The target is a helix-turn-helix type 11 domain-containing protein from Bacillota.

Target sequence: MEDKQLAEYLRQYHLGEGSAATSRELERTFSVRGKELRDAVNRLRRRGIPIASSSNGYFYTAAEQEVRATIAHMTHRISGIAAAIRGLNQSLEKFDTAQLRIPGGDSP

Starting antibody Fv, with heavy (H:) and light (L:) chains each numbered sequentially: VH: EVQLVESGGGLVQPGGSLRLSCAASGFTLGNDRMHWVRQAPGKGLEWVASINTRSGVTYYADSVKGRFTISADTSKNTAYLQMNSLRAEDTAVYYCARETKDQKLSLTYWGQGTLVTVSS VL: DIQMTQSPSSLSASVGDRVTITCRASQSKTYHVAWYQQKPGKAPKLLIYSTTELQSGVPSRFSGSRSGTDFTLTISSLQPEDFATYYCQQAMPFQWTFGQGTKVEIK

Predicted structure:
Amino acid sequence: MEDKQLAEYLRQYHLGEGSAATSRELERTFSVRGKELRDAVNRLRRRGIPIASSSNGYFYTAAEQEVRATIAHMTHRISGIAAAIRGLNQSLEKFDTAQLRIPGGDSP
Amino acid sequence: EVQLVESGGGLVQPGGSLRLSCAASGFTLGNDRMHWVRQAPGKGLEWVASINTRSGVTYYADSVKGRFTISADTSKNTAYLQMNSLRAEDTAVYYCARETKDQKLSLTYWGQGTLVTVSS
Amino acid sequence: DIQMTQSPSSLSASVGDRVTITCRASQSKTYHVAWYQQKPGKAPKLLIYSTTELQSGVPSRFSGSRSGTDFTLTISSLQPEDFATYYCQQAMPFQWTFGQGTKVEIK
Repeated sequence: MEDKQLAEYLRQYHLGEGSAATSRELERTFSVRGKELRDAVNRLRRRGIPIASSSNGYFYTAAEQEVRATIAHMTHRISGIAAAIRGLNQSLEKFDTAQLRIPGGDSP
Repeated sequence: EVQLVESGGGLVQPGGSLRLSCAASGFTLGNDRMHWVRQAPGKGLEWVASINTRSGVTYYADSVKGRFTISADTSKNTAYLQMNSLRAEDTAVYYCARETKDQKLSLTYWGQGTLVTVSS
Repeated sequence: DIQMTQSPSSLSASVGDRVTITCRASQSKTYHVAWYQQKPGKAPKLLIYSTTELQSGVPSRFSGSRSGTDFTLTISSLQPEDFATYYCQQAMPFQWTFGQGTKVEIK
């Protein structure tokens, strides 16, 4: 899918928070599947194109606040991933060869 | 009861200028895309320009880029086409048309057209 | 640029005939086509949008379809009021293109 056409379609038809397009609508409009759509949005954001998300889907931002809200939402998701990684790092302790206390030692 | 009424057409010499108006009724500009489409006598339809009346973003056909300017005044519920450096090949009936959000990428409502003749 | 090549340029048919008009897109990236009817001295009228969707108030004898880059308007049983010129149209959000038109004459 051509990223530029997605951005311009959102700019023309889905400008501002109240005008979000659902993922299903965009998948149908551009004849793409969800992963391809998400990848396109990601590439556009990396290039500084201000595509926002809401519970109703994607839209082109009309205001600075909408960009800031998208950043905050993505930052919160990063924090959650970081917490999960810390938890996994802690779980490595159960594979530590630290000593077992053997209450009595045993025989064969 | 949506209506689009074009006006401002007429005879103009090559190199001249003309401003077309498209008065809208039955809806309020500001949530639509408005278009101009022209049709030379005996010929087919040719898209000219569009404007997103909310954002002000415009697009133009290559044949008119740099010479024509589409605009909208939501307080007057009117779209405009400013045509400069007119040429004989710009002679056509000019229609304004409305693209609704329910039928995106198509032109649902059309005006009756206004004739522009560019001739010495 | 996306070109829409419409065929035939004209046709004559009898009332009751099935009529088929085709537009071929020059690129596979054309996502939607609309079809318009225009009678002499009048503005175009939208018949089909989004390739297959019938506009409100348009008789069910009109239908749209797609196969690859070929888009087709079909009139299942031609009526006297269907004498008109028909146009296909594609749009990218920044590039709108019409086919050259098909004149339908009823005999």

Every structure and every effect on binding here comes from a computational prediction of the interface, not from a measurement.

Step 1. L:Pro93 rests against target Glu8, Tyr9, Gln12 and Tyr13. Is mutating L:Pro93 to Thr a good idea or a bad idea for binding?

Result: Neither, really. Predicted binding holds steady, and the starting design remains the baseline, the design on which each step builds. Threonine only grazes target Gln5, but L:Met92 gains a backbone hydrogen bond to that residue and a contact with target Phe30, which may offset the loss.

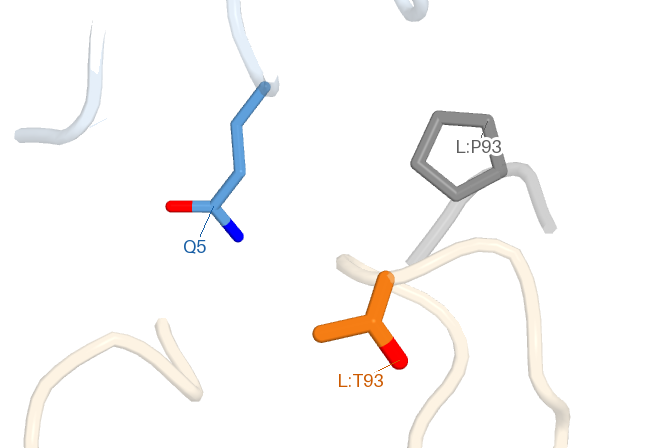
L:Pro93 to Thr near target Gln5, with the old binder laid onto the new pose, the old side chain gray, the new one orange and the target residue blue. In every panel, a dashed line is a polar contact in that particular model; some don't hold up in repeat predictions, and the text doesn't count them.

Step 2. H:Arg33 hydrogen-bonds to target Gln12 and touches Tyr13, while L:Ser50 has no steady contact. Should we worry that H:Arg33 to Asn with L:Ser50 to Tyr might wreck binding?

Result: No, the pair is predicted to enhance it and joins the baseline. Asparagine keeps the bond to target Gln12, tyrosine hydrogen-bonds to target Thr29, and L:Glu53 gains a salt bridge to target Arg28. A broader light-chain grip may explain the gain, though neither mutation is tested alone.

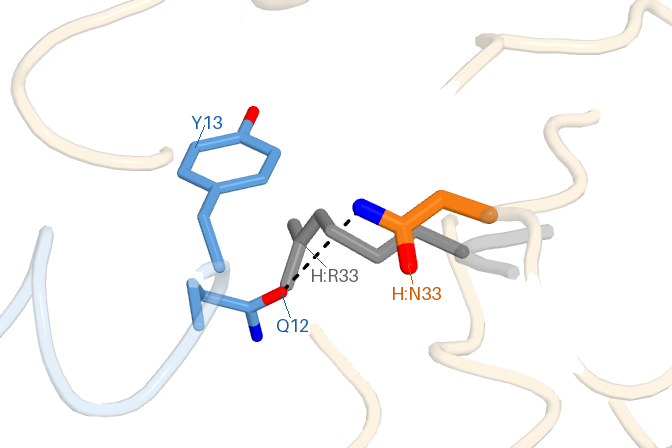
H:Arg33 to Asn, with target Gln12 and Tyr13.

Step 3. On the target, L:Tyr31 hydrogen-bonds to Gln5 and touches Phe30, L:His32 bonds to the Thr29 backbone, L:Glu53 pairs with Arg28, and L:Met92 lies against Tyr9 and Phe30. What do L:Tyr31 to Phe, L:His32 to Tyr, L:Glu53 to Gln and L:Met92 to Glu together do to affinity?

Result: They sharply reduce predicted affinity, so the baseline stands. The variant cannot be placed reliably on the target. Losing a hydroxyl and a salt bridge while putting a charge beside aromatic rings could all contribute.

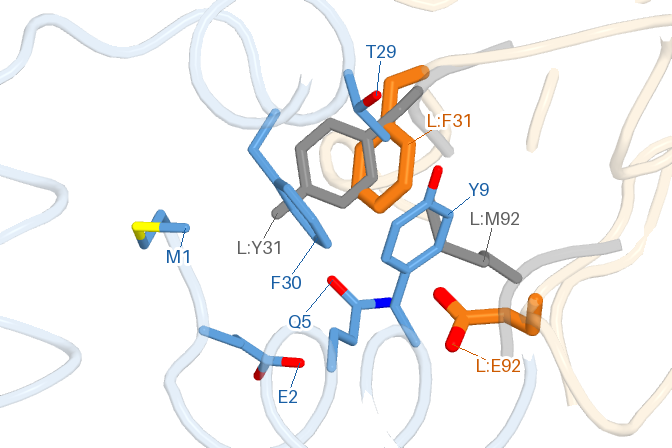
L:Tyr31 to Phe and L:Met92 to Glu, laid onto the earlier pose near target Gln5, Tyr9 and Phe30.

Step 4. L:Lys29 forms a salt bridge with target Glu2, and L:Phe94 nestles among target Glu8, Tyr9, Gln12 and Tyr13. Which way does affinity move with L:Lys29 to Val and L:Phe94 to Ile?

Result: Steeply downward in the prediction, and both are dropped. No trustworthy pose emerges. Valine cannot pair with an acid, and isoleucine may cover the helix less well than a flat ring.

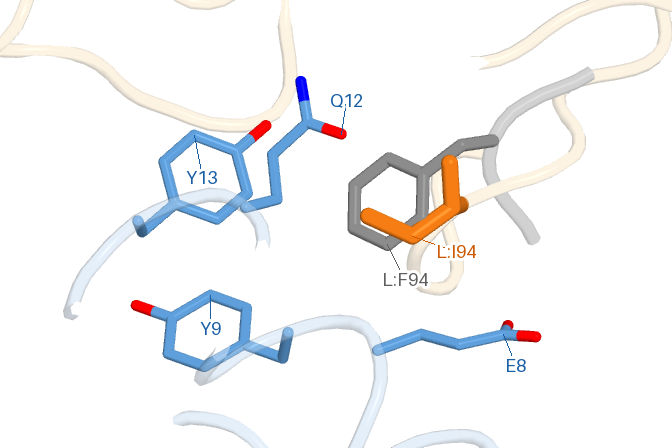
L:Phe94 to Ile, with target Glu8, Tyr9, Gln12 and Tyr13.

Step 5. H:Lys104 hydrogen-bonds to target Tyr9 and His14, lies along Tyr13 and pairs with Glu25, while L:Lys29 pairs with target Glu2. Would H:Lys104 to Met and L:Lys29 to Asn compromise the binder's hold?

Result: Yes, the modelled hold weakens, and the baseline is unchanged. Methionine touches target Tyr13 and His14, and asparagine hydrogen-bonds to target Glu2 and Gln5. These neutral contacts apparently cannot replace the salt bridges.

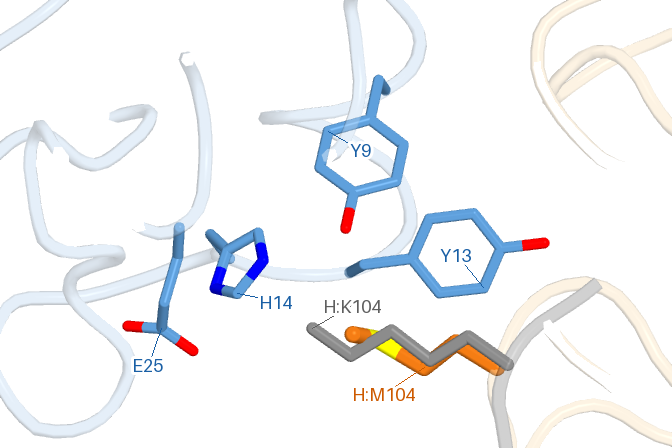
H:Lys104 to Met, with target Tyr9, Tyr13, His14 and Glu25.

Step 6. H:Asn33 hydrogen-bonds to target Gln12, and L:Tyr50 to target Thr29. Is H:Asn33 to Trp with L:Tyr50 to Ser a good idea or a bad one?

Result: A bad idea; predicted binding drops greatly, and the pair is discarded. There is no dependable pose to inspect. Tryptophan may be too bulky here, but the return to serine also undoes part of step 2.

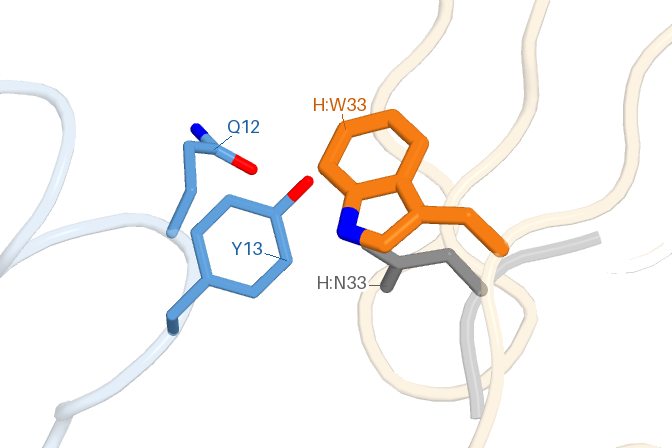
H:Asn33 to Trp, with target Gln12 and Tyr13.

Step 7. On the target, H:Arg54 hydrogen-bonds to the Leu15 backbone, L:Lys29 pairs with Glu2, L:Tyr31 meets Gln5 and Phe30, and L:Pro93 now only brushes Gln5 and Glu8. Should we worry about combining H:Arg54 to Lys, L:Lys29 to Leu, L:Tyr31 to Pro and L:Pro93 to Leu?

Result: Yes, binding is predicted to worsen, so none is kept. The leucines find contacts at target Met1, Glu2, Lys4 and Gln5, and proline still touches Phe30. Losing the Glu2 salt bridge and the hydrogen bonds from H:Arg54 and L:Tyr31 probably outweighs that packing.

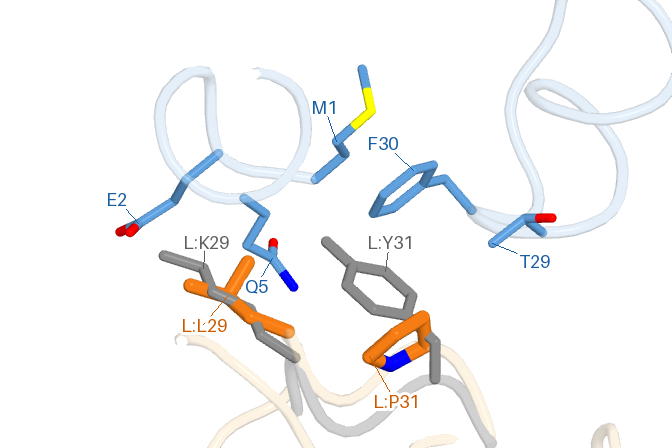
L:Tyr31 to Pro and L:Lys29 to Leu, with target Met1, Glu2, Gln5 and Phe30.

Step 8. L:Pro93 lightly touches target Gln5 and Glu8. What does L:Pro93 to Glu do to affinity?

Result: It reduces computed affinity, and proline stays. Both the glutamate and L:Lys29 gain contact with target Gln5, so the contacts do not explain the decline. Repulsion from nearby target Glu8 is one possibility, consistent with neutral threonine being tolerated earlier.

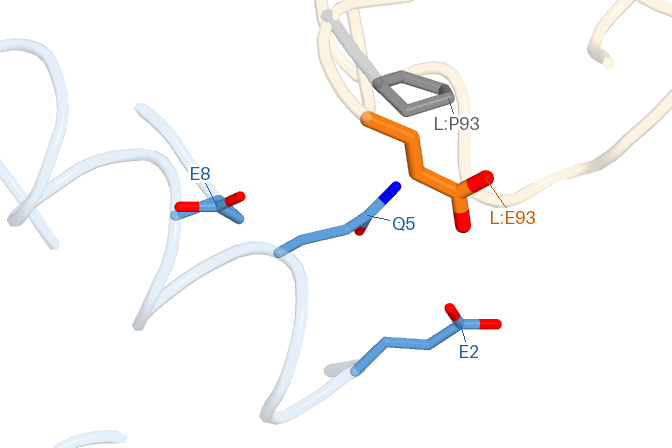
L:Pro93 to Glu, with target Glu2, Gln5 and Glu8.

Step 9. H:Lys104 engages target Tyr9, Tyr13, His14 and Glu25, and H:Leu105 also leans on Tyr13. Which way does affinity move with H:Lys104 to Asn and H:Leu105 to Phe?

Result: Far downward, by prediction, leaving the baseline in place. The pose is too uncertain to read. Asparagine lacks lysine's reach and charge, and phenylalanine may crowd the target's tyrosines.

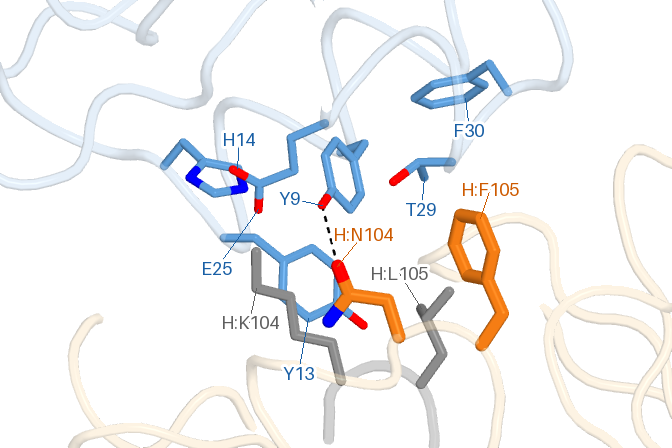
H:Lys104 to Asn and H:Leu105 to Phe, with target Tyr9, Tyr13, His14 and Glu25.

Step 10. H:Ser55 just skims target Leu15. Would H:Ser55 to Thr compromise the hold?

Result: Unlikely; the predicted hold stays about the same, and the baseline keeps serine. Threonine skims Leu15 too, so its extra methyl seems to add little. L:His32 gains a hydrogen bond to the target Arg28 backbone without evident benefit.

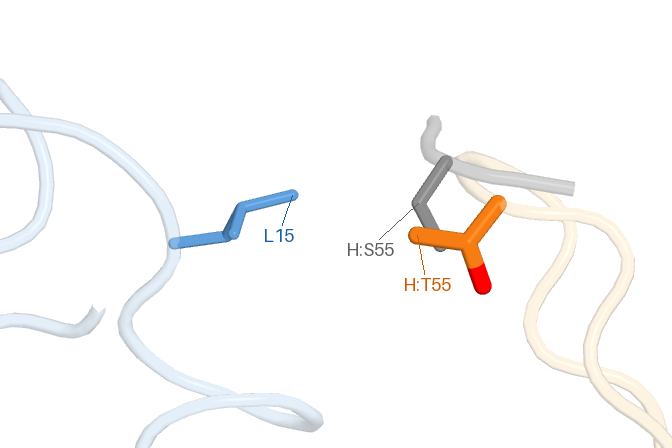
H:Ser55 to Thr, with target Leu15.

Step 11. H:Gly30 has no steady contact, H:Asn33 hydrogen-bonds to target Gln12, H:Ser55 skims target Leu15, and H:Val57 grazes target Arg11 and Gln12. Are H:Gly30 to Ser, H:Asn33 to Leu, H:Ser55 to Thr and H:Val57 to Thr a good or a bad combination?

Result: A good one; predicted affinity rises, and all four enter the baseline. H:Leu33 trades the hydrogen bond for packing against target Tyr13. H:Thr57, shaped like valine but carrying a hydroxyl, bonds to target Arg11 and rests on Gln12. H:Ser30 makes no steady contact and H:Thr55 only faint ones, so the other two are likelier contributors, though this step cannot separate them.

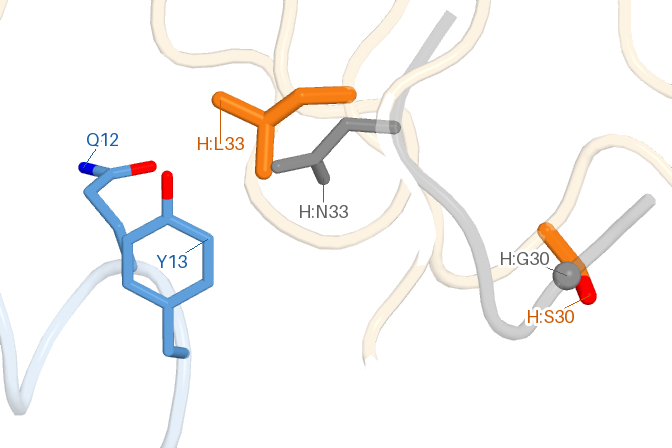
H:Asn33 to Leu and H:Gly30 to Ser, with target Gln12 and Tyr13.

Step 12. L:Ala91 makes no lasting contact with the target. Is there reason to fear that L:Ala91 to Ile will damage binding?

Result: No, it is predicted to enhance binding and is carried forward. Isoleucine has no steady target contact either, yet H:Thr55 and H:Thr57 gain hydrogen bonds to target Gln12, and H:Leu105 reaches target Tyr9. The bonds from H:Lys104 to target Tyr9 and from L:Tyr50 to target Thr29 disappear. The larger side chain may act indirectly, adjusting how the binding loops sit.

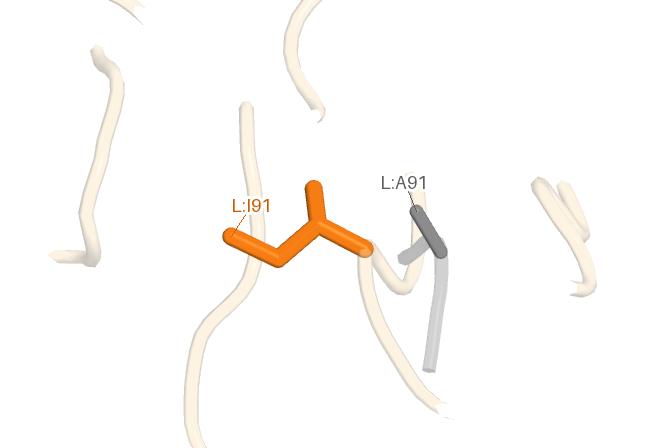
L:Ala91 to Ile, with no target residue close enough to draw.

Step 13. H:Leu105 and L:Phe94 both press on target Tyr9 and Tyr13, and the phenylalanine also covers Glu8 and Gln12. What do H:Leu105 to Trp and L:Phe94 to Asn do to affinity?

Result: They greatly reduce predicted affinity and are not kept. Tryptophan extends to target Thr29 and Phe30, while asparagine hydrogen-bonds to target Glu8 and Gln12 but leaves the tyrosines. H:Asn52, H:Thr55 and H:Thr57 all lose their bonds to Gln12. The new contacts seem a poor exchange for that network and the phenylalanine ring.

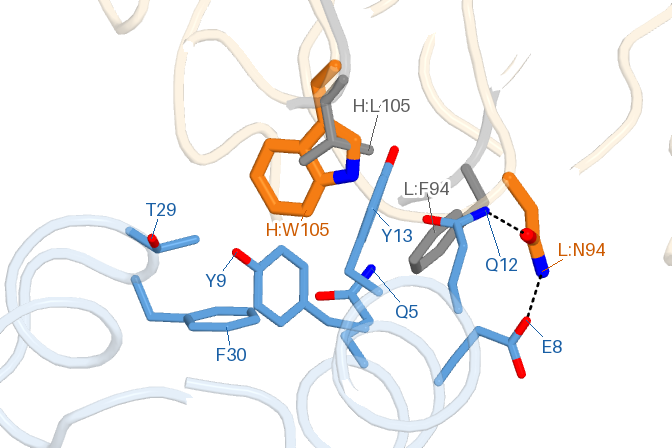
H:Leu105 to Trp and L:Phe94 to Asn, with target Glu8, Tyr9, Gln12, Tyr13 and Phe30.

Step 14. H:Thr57 hydrogen-bonds to target Arg11 and Gln12, and H:Lys104 holds target Tyr13, His14 and Glu25. Where does affinity go with H:Thr57 to Asn and H:Lys104 to Pro?

Result: Sharply downward in the model, so the baseline stays. Asparagine hardly reaches its partners, and proline retains only Tyr13. A new hydrogen bond from H:Lys101 to target Ser19 apparently cannot make up for the lost salt bridge and hydrogen bonds.

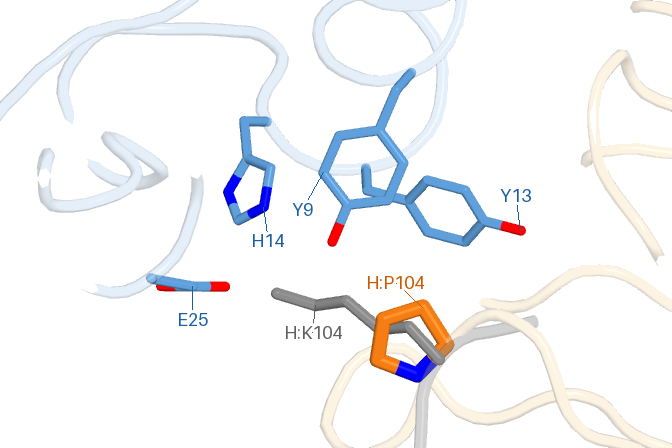
H:Lys104 to Pro, with target Tyr9, Tyr13, His14 and Glu25.

Step 15. H:Lys104 lies along target Tyr13, hydrogen-bonds to His14 and pairs with Glu25. Would H:Lys104 to Asp alone compromise the hold?

Result: Yes, the predicted hold is far weaker, and lysine stays. Aspartate hydrogen-bonds to target Tyr9 but loses all of those contacts. This single mutation suggests that the site needs length and positive charge near Glu25, which also fits the methionine, asparagine and proline variants.

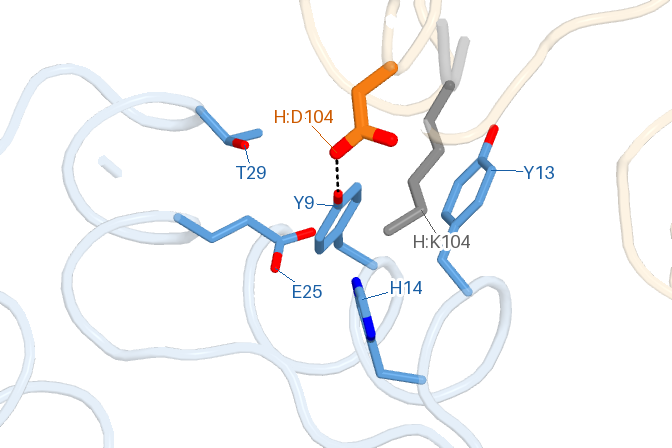
H:Lys104 to Asp, with target Tyr9, Tyr13, His14 and Glu25.

Step 16. H:Thr57 bonds to target Arg11 and Gln12, while H:Leu105 sits against target Tyr9 and Tyr13. Is H:Thr57 to Asn with H:Leu105 to Pro a good idea or a bad one?

Result: A bad idea; computed binding falls steeply, and neither is adopted. Asparagine only brushes Arg11, and proline loses Tyr9. Hydrogen bonds from H:Asn52 and H:Thr55 to target Gln12 and from H:Tyr59 to target Glu8 also vanish, suggesting that the disturbance spreads along the loop.

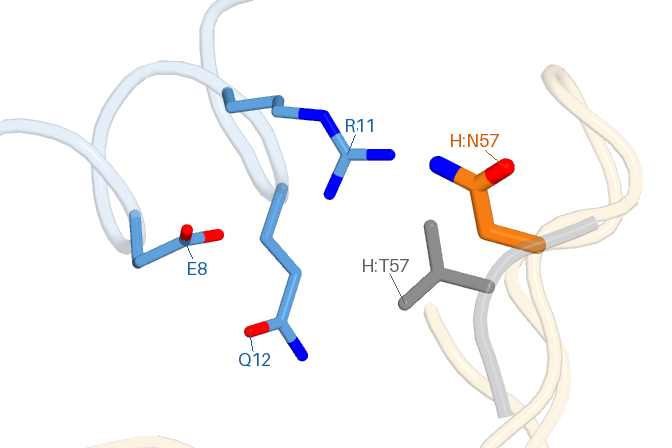
H:Thr57 to Asn, with target Glu8, Arg11 and Gln12.

Step 17. H:Leu33 rests on target Tyr13. Should we be concerned about H:Leu33 to Tyr?

Result: Yes, binding is predicted to worsen greatly, and leucine stays. Tyrosine keeps the Tyr13 contact and adds a hydrogen bond to target Gln12, but L:Met92 loses target Tyr9 and Phe30. A bulky ring may shift the whole fit, in line with the tryptophan variant in step 6.

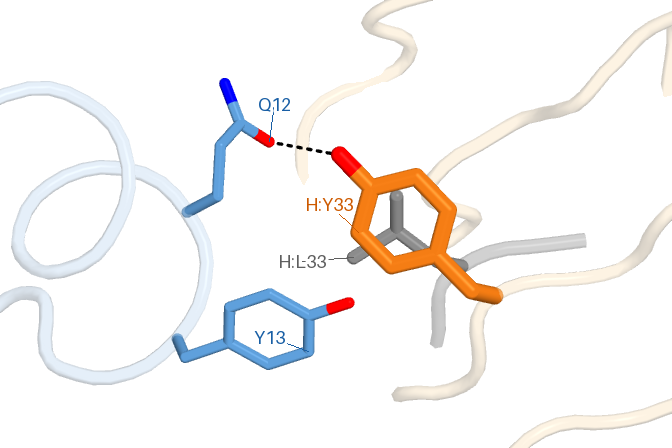
H:Leu33 to Tyr, with target Gln12 and Tyr13.

The best design is the baseline from step 12. Relative to the start, it carries H:Gly30 to Ser, H:Arg33 to Leu, H:Ser55 to Thr, H:Val57 to Thr, L:Ser50 to Tyr and L:Ala91 to Ile. It is predicted to bind far better, with moderate confidence in the modelled interface.

Final sequence: VH: EVQLVESGGGLVQPGGSLRLSCAASGFTLSNDLMHWVRQAPGKGLEWVASINTRTGTTYYADSVKGRFTISADTSKNTAYLQMNSLRAEDTAVYYCARETKDQKLSLTYWGQGTLVTVSS VL: DIQMTQSPSSLSASVGDRVTITCRASQSKTYHVAWYQQKPGKAPKLLIYYTTELQSGVPSRFSGSRSGTDFTLTISSLQPEDFATYYCQQIMPFQWTFGQGTKVEIK

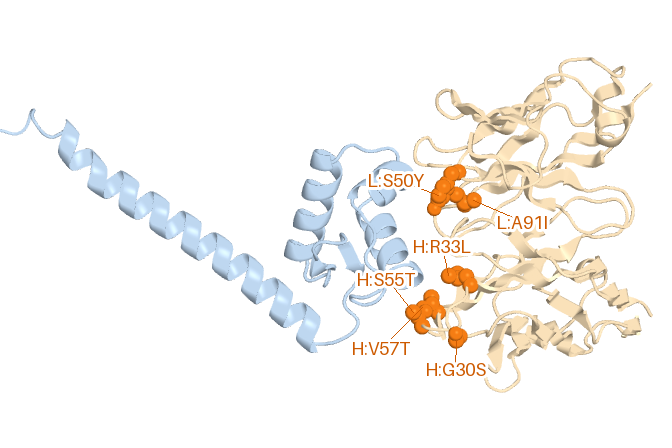
The final complex, with the target pale blue, the binder pale orange and side chains that differ from the start as orange spheres.

The predictions favor a binder that surrounds target Tyr9 and Tyr13 with well-fitted nonpolar side chains: H:Leu33, H:Leu105, L:Met92 and aromatic L:Phe94, with L:Ile91 possibly supporting the loops. Around target Glu8, Arg11 and Gln12, they favor hydrogen bonds from H:Asn52, H:Thr55, H:Thr57 and H:Tyr59. They also favor matched charges, most clearly H:Lys104 with target Glu25. L:Lys29 with target Glu2 and L:Glu53 with target Arg28, which L:Tyr50 also touches, appear useful but are tested only in combinations. The changes to avoid are removing the positive charge of H:Lys104, putting a large ring in place of H:Leu33, and putting an acid in place of L:Pro93. Replacing H:Leu105 or L:Phe94 also looks risky, even when the variant gains contacts.